# Substitutions in a minibinder against a thermonuclease family protein

The target is a thermonuclease family protein from the Rhizobium/Agrobacterium group.

Target sequence: MVICLVASAASAQQPKSSSSAFSVCGSGQRITCVVDGDTFWFRGEKIRIADIDTPELSPPRCERERERGLAAKQRLLDILNSGPLSFEIGAREEDRFGRKLRIVYRDRRSVGDILIAEGLARKWEGSRRSWCE

Starting minibinder: GVELFFELYDFIPKAVKEAAKMKDKKEKREVFKILEEQMKFLVENYKAFAKEAKAAGLKGLGITEAQLRTEYLDLRDIIADNQ

Backbone model:
């Protein structure tokens, strides 16, 4: 009898943050979801992580690029779901095409730096380099 | 000449923003295809435009080839998102 009451209380606390959790973007309305390793939607706004380059998925140019791009996408999803987020505007708020640019932090660590350290992104140094080597 | 580079480089981002607002999917795709081709043209002819800029007394185009190529890839990402 006590076990049933405790389980009920635990269940009542579980769904608190599901509306803030990231998913992979589908075909429906995009509110809070990940597009690829450097691009995601947050509360209805599309955000590109500043100053990194990740492998392209639309379309990938080779199997290696596909594999690394899928890994970067999944890793970004995991990072964004693992703790509190904060954003800074870097050199500018938008690129020339109107995409919002942000330096993204999980806790106090740059998400871009995490992806670079794990080999899933490269620091932007003026050009994209091939991932198909 | 070099004026074509500057005119297209300024025009394309404005046109991309307007195309993203279009409701007719077929027309939007056709406009994005044109804009992608125009940006690709700038990338493919960057060195020729840079040479024309120097011949006209300019230091350069105000953007490196690598930066321009990055913007081309960014445009392709936007087009993929608007499919």
């Amino acid at each position: 009898m006590v076990i049933c009451l405790v389980a009920s209380a635990a269940s009542a606390q579980q769904p608190k943050s599901s509306s803030s959790a990231f998913s992979v973007c589908g075909s429906g309305q995009r509110i809070t979801c990940v597009v690829d390793g450097d691009t995601f939607w947050f509360r209805g706004e599309k955000i590109r992580i500043a100053d990194i380059d990740t492998p392209e998925l639309s379309p990938p140019r080779c199997e290696r690029e596909r594999e690394r791009g899928l890994a970067a996408k999944q890793r970004l999803l995991d990072i964004l779901n693992s703790g509190p987020l904060s954003f800074e505007i870097g050199a500018r708020e938008e690129d020339r095409f109107g995409r919002k640019l942000r330096i993204v932090y999980r806790d106090r660590r740059s998400v871009g730096d995490i992806l670079i350290a794990e080999g899933l992104a490269r620091k932007w140094e003026g050009s994209r380099r091939s991932w198909c080597e | 000449g070099v004026e074509l580079f500057f005119e297209l480089y300024d025009f394309i981002p404005k046109a991309v923003k307007e195309a993203a607002k279009m409701k007719d999917k077929k027309e939007k795709r056709e406009v994005f295809k044109i804009l992608e081709e125009q940006m690709k043209f700038l990338v493919e002819n960057y060195k020729a435009f840079a040479k024309e800029a120097k011949a006209a007394g300019l230091k350069g185009l105000g953007i490196t080839e690598a930066q321009l190529r990055t913007e081309y890839l960014d445009l392709r990402d936007i087009i993929a998102d608007n499919q």

All complexes here are computer models, and all binding outcomes are predictions rather than measurements.

## T70S and D74E

Changing the binder's T to S at position 70 and D to E at position 74 is predicted to impair binding. In the incumbent, so far the starting design, these helix 3 residues face the target: T70 rests against W124, while D74 forms salt bridges with R99 and R128. The mutant cannot be placed confidently, and neither substitution can be blamed individually.

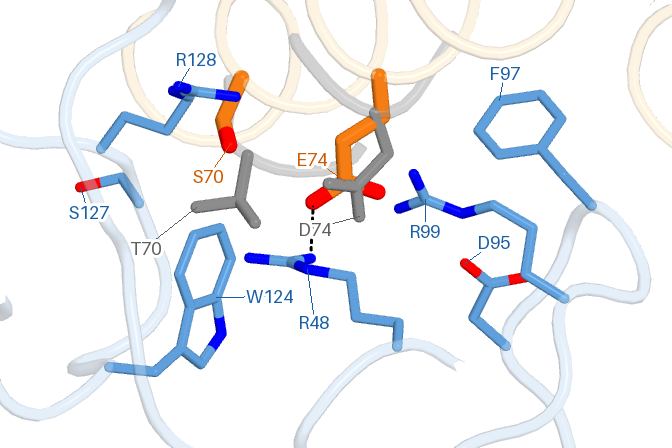
T70S and D74E near target R99, W124 and R128, with old side chains gray, new ones orange and target residues blue. Dashes in these pictures mark polar contacts in a single prediction; some don't hold up in repeat predictions, and the text doesn't count them.

## P13K

P to K at position 13 is predicted to impair binding severely. In helix 1, P13 nestles against target R96 and F97. The mutant's pose is uncertain, but a long, positive lysine plausibly fits poorly beside an arginine.

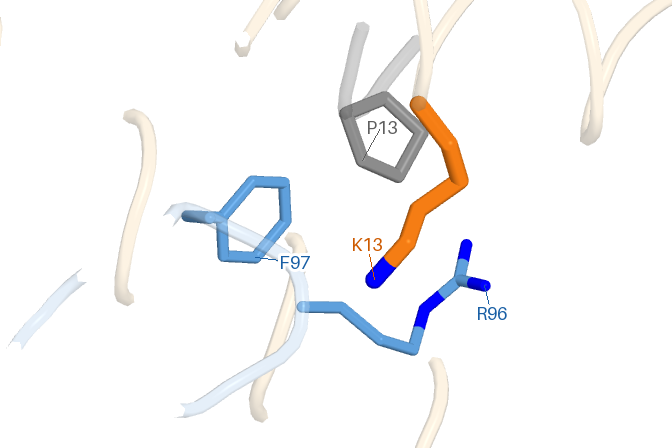
P13K laid onto the earlier pose, with target R96 and F97.

## L75Y and A80S

Weaker binding is predicted for L to Y at position 75 with A to S at position 80. In helix 3, L75 lies against target F97 and A80 grazes target S58. Tyrosine might crowd F97, but the mutant has no reliable pose and the two effects cannot be separated.

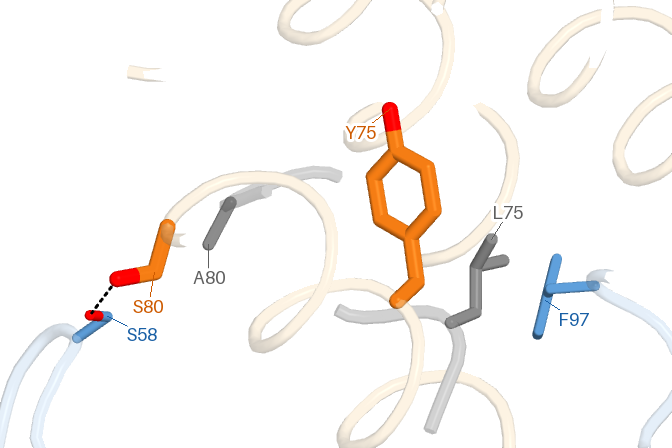
L75Y and A80S with target F97 and S58.

## I12A

Trimming I to A at position 12 is predicted to impair binding. I12, in helix 1, only brushes target F97, and the mutant's placement is unreliable. Its hydrophobic bulk may support the binder's own helix packing.

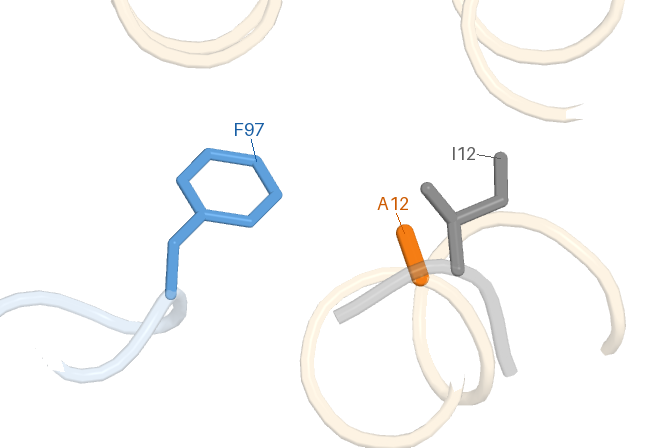
I12A laid onto the earlier pose, with target F97.

## L73Y

L to Y at position 73 leaves predicted binding about the same. L73 leans on target R128, whereas tyrosine finds no lasting partner, and binder D77 loses its salt bridge to R128. These contacts appear dispensable here.

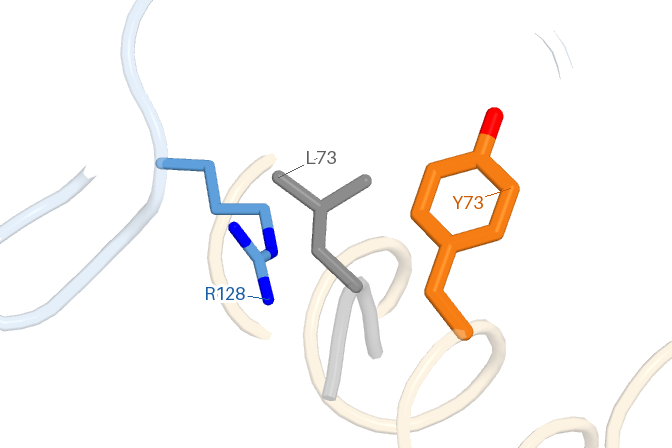
L73Y with target R128.

## L73N and D74E

Combining L to N at position 73 with D to E at position 74 is predicted to impair binding. Both incumbent residues touch target R128, and the mutant yields no trustworthy pose. Asparagine is less suited to helices than leucine, and glutamate reaches farther than aspartate; either could matter.

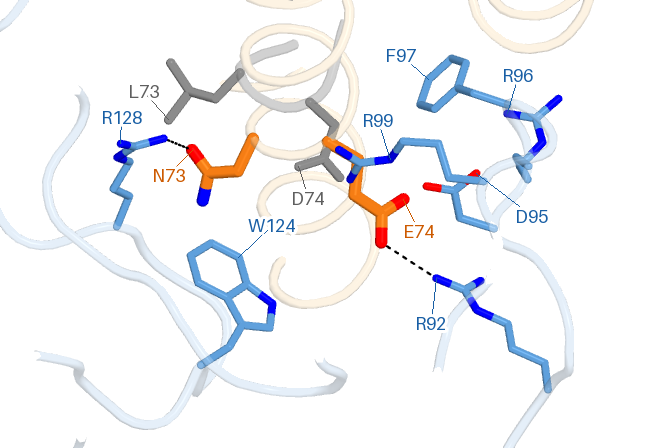
L73N and D74E near target F97, R99 and R128.

## M39D and T70D

M to D at position 39, together with T to D at position 70, is predicted to improve binding greatly. M39, in helix 2, has no stable target contact, but D39 forms a salt bridge with target R96. D70 keeps threonine's contact with target W124 and adds salt bridges to R48 and R99. Both acids seem well matched to this arginine-rich surface, though their contributions are not separated here.

The pose shifts: binder I12 settles against target F97, A66 meets W124, and E71 pairs with R92. Binder Y9 loses its hydrogen bonds to R96, and K17 leaves F97. This mutant becomes the incumbent.

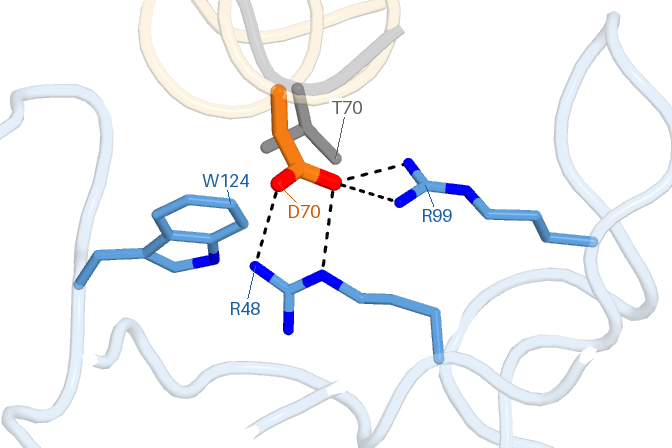
T70D with target R48, R99 and W124, the old binder laid onto the new pose.

## D39A

Predicted binding falls sharply with D to A at position 39. Alanine cannot pair with target R96, the pose shifts, and binder I12 and A66 lose their packing against F97 and W124. Since D70 is retained, this mutant shows that D39 matters in its own right.

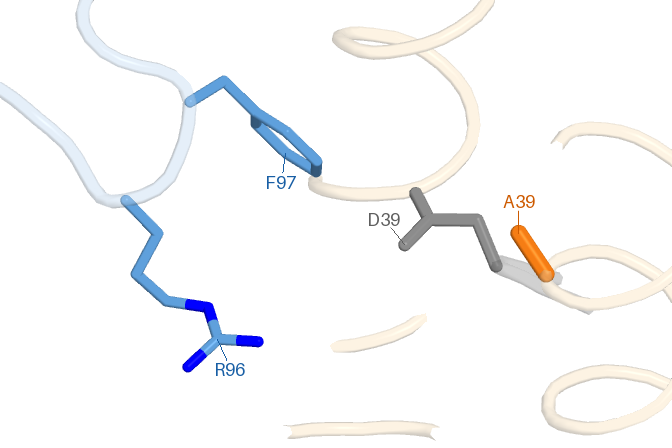
D39A with target R96 and F97.

## D39P and I63L

D to P at position 39 plus I to L at position 63 is predicted to impair binding greatly. The salt bridge to target R96 disappears, as does loop residue 63's light touch on target R92, and the binder adopts a different pose. Losing the acid may suffice, although proline could also distort helix 2.

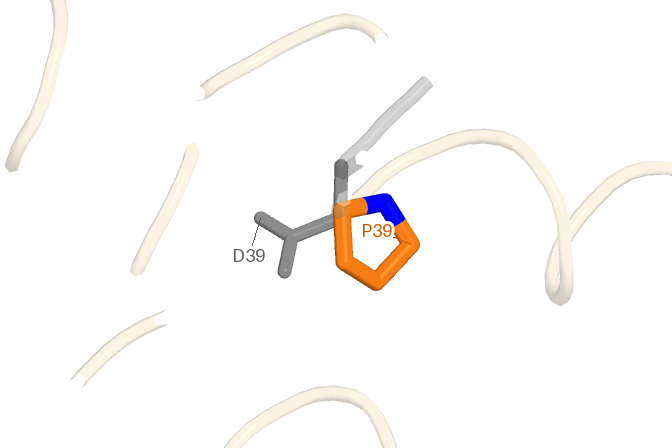
D39P, the old binder laid onto the new pose, with no target residue close enough to draw.

## E71T

E to T at position 71 is predicted to impair binding severely. From helix 3, E71 bridges target R92 and R96 and lies against F97, despite the nearby negative D95. The mutant has no dependable pose, but short, neutral threonine presumably cannot replace that reach and charge.

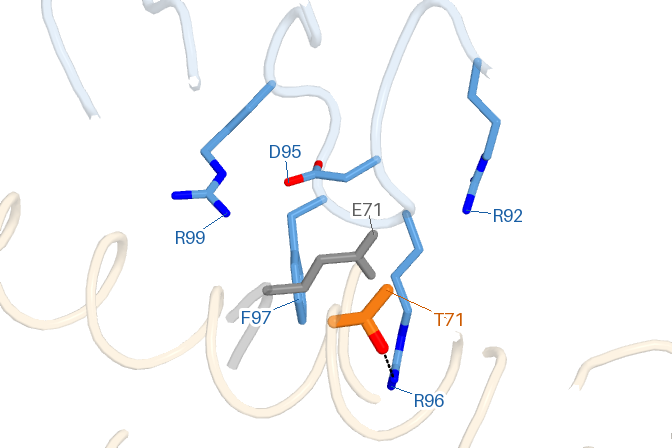
E71T with target R92, D95, R96 and F97.

## E65R

A large loss of binding is predicted for E to R at position 65. Neither residue touches the target consistently from this site in helix 3, so contacts do not explain the result. Longer-range repulsion from the target's arginines is one possibility.

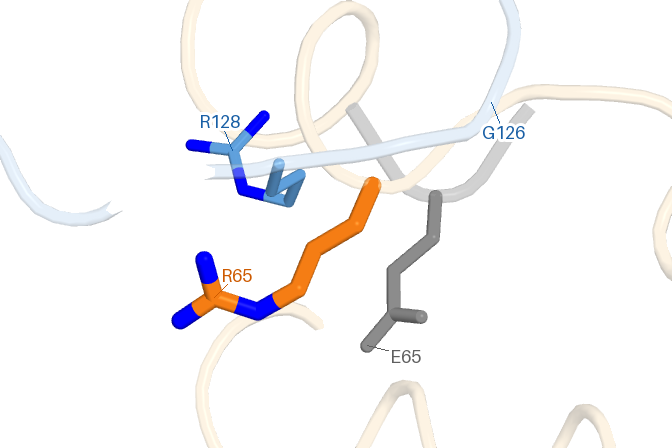
E65R with target G126 and R128.

## R69E

R to E at position 69 is predicted to improve binding. R69, in helix 3, has no persistent target contact, while E69 rests against target R128. Binder D70 gains a salt bridge to R128, though it also nears the target's negative D53, and binder L73 meets E56. Reversing the charge probably makes it easier for R128 to approach. This mutant becomes the incumbent, carrying D39, E69 and D70.

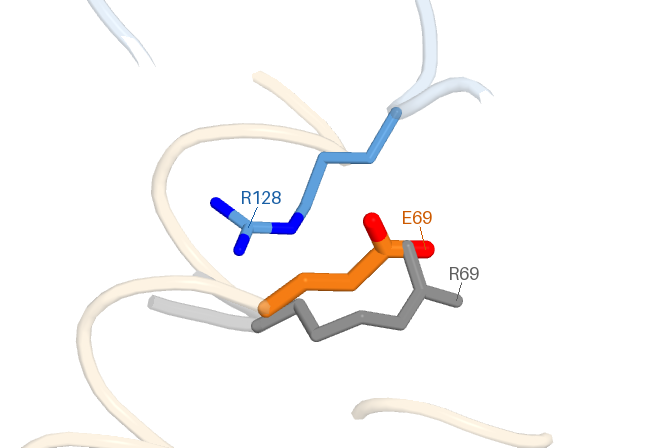
R69E with target R128.

## R76M

Replacing R with M at position 76 is predicted to impair binding. R76 hydrogen-bonds from helix 3 to the backbone of target S58; methionine's side chain cannot donate that bond and makes no stable contact. A binder arginine can apparently help when it has a suitable partner.

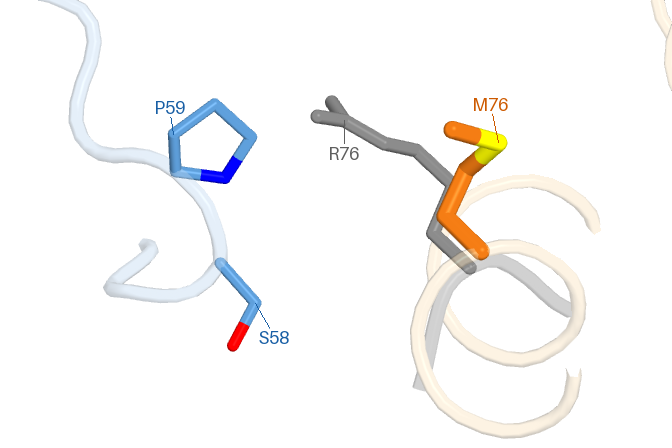
R76M with target S58 and P59.

## K17R and D39M

K to R at position 17 with D to M at position 39 is predicted to impair binding greatly. Where K17 has no lasting contact, R17 pairs with target E94 and hydrogen-bonds to the backbone of D95 and R96. However, M39 loses the salt bridge to R96, and the shifted pose breaks the packing of binder I12, A66 and E69. The new bonds apparently cannot compensate, though R17's own effect is unknown.

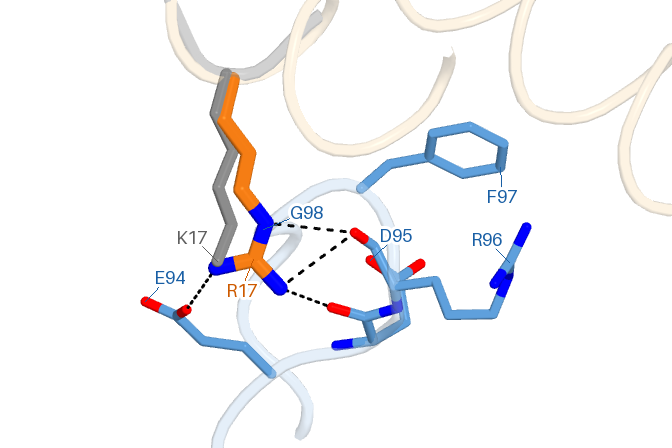
K17R with target E94, D95 and R96, the old binder laid onto the new pose.

## D39S

Much weaker binding is predicted for D to S at position 39. Serine makes no stable contact in place of the salt bridge to target R96; the pose shifts, and binder I12, A66 and E69 again lose their packing. Polarity alone seems insufficient, as every neutral replacement points to a need for negative charge.

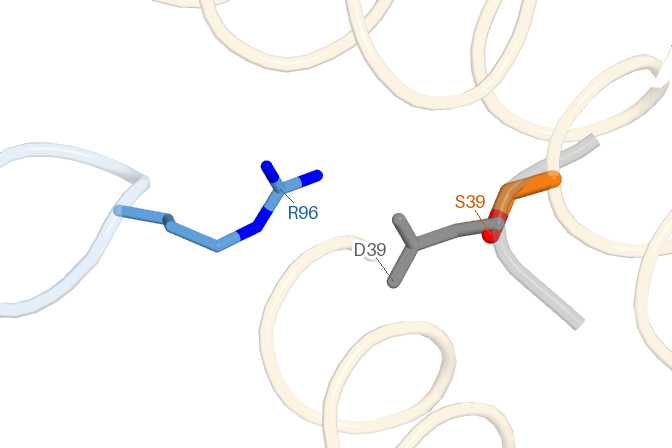
D39S with target R96.

## D74E

On its own, D to E at position 74 leaves predicted binding essentially unchanged. Glutamate preserves the incumbent's salt bridges to target K46 and R99 and adds packing against K46 and F97, while binder R76 loses its bond to S58. Either acid appears acceptable in this background, unlike the one used for the earlier paired substitutions, where E74's effect is unresolved. The incumbent keeps D74.

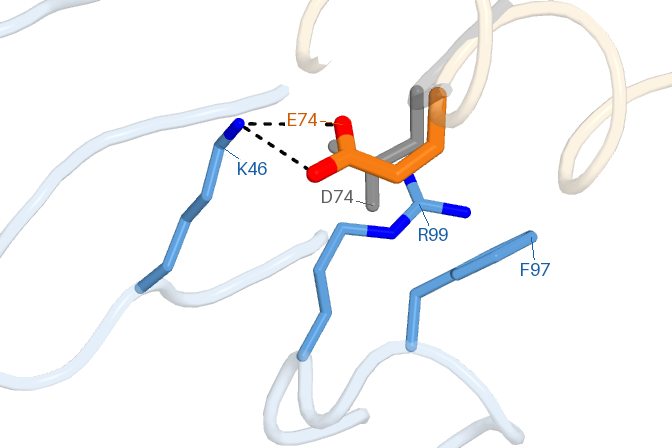
D74E with target K46, F97 and R99.

## D74H

D to H at position 74 is predicted to impair binding severely. Histidine lies against target K46, F97 and R99, as glutamate does, but loses aspartate's salt bridges. New contacts from binder residues 65 to 67 do not rescue it, suggesting that charge matters more than packing at position 74.

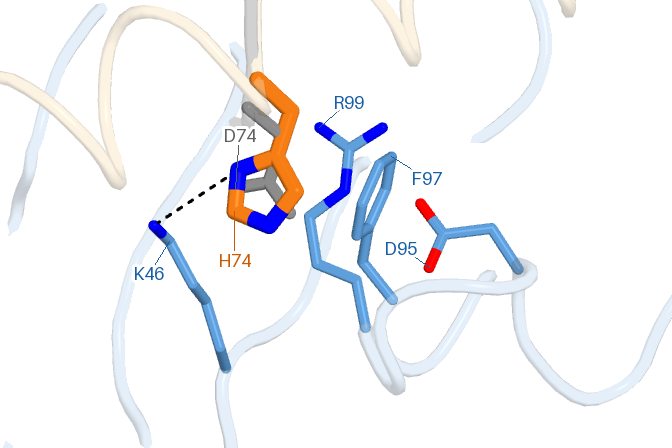
D74H with target K46, D95, F97 and R99.

## What the predictions favor

The best design carries M to D at position 39, R to E at position 69 and T to D at position 70. Its interface is confidently modeled, and it is predicted to bind far better than the starting design.

Final minibinder: GVELFFELYDFIPKAVKEAAKMKDKKEKREVFKILEEQDKFLVENYKAFAKEAKAAGLKGLGITEAQLEDEYLDLRDIIADNQ

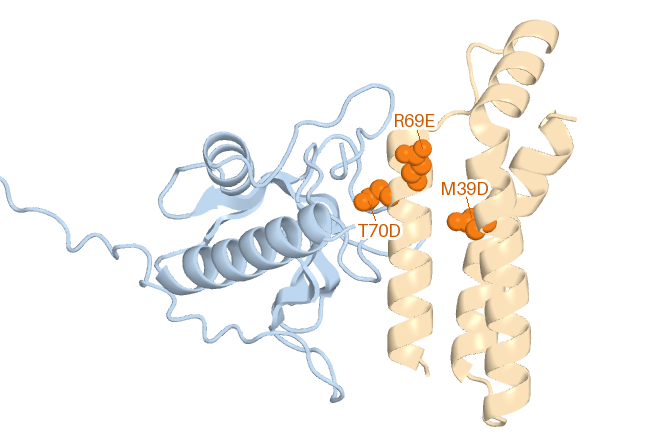
The final complex, target pale blue and binder pale orange, with side chains that differ from the start as orange spheres.

The predictions favor an acidic binder face against the target's basic surface. The clearest preferences are binder D39 for target R96, E71 for R92 and R96, and D or E at position 74 for K46 and R99. Binder E69 suits the neighborhood of R128. D70 bridges target R48, R99 and R128, although it is never tested alone, and binder D77 and D81 pair with target R30 in the model.

Alongside these charges, the models favor nonpolar side chains around target F97, supplied by binder I12, P13, L75 and I78, and a hydrogen-bond donor at position 76 for the backbone of target S58. They disfavor neutral residues at positions 39, 71 and 74, positive ones at 13, 65 and 69, and shrinking I12. Extra contacts elsewhere do not appear to make up for losing a well-placed acid.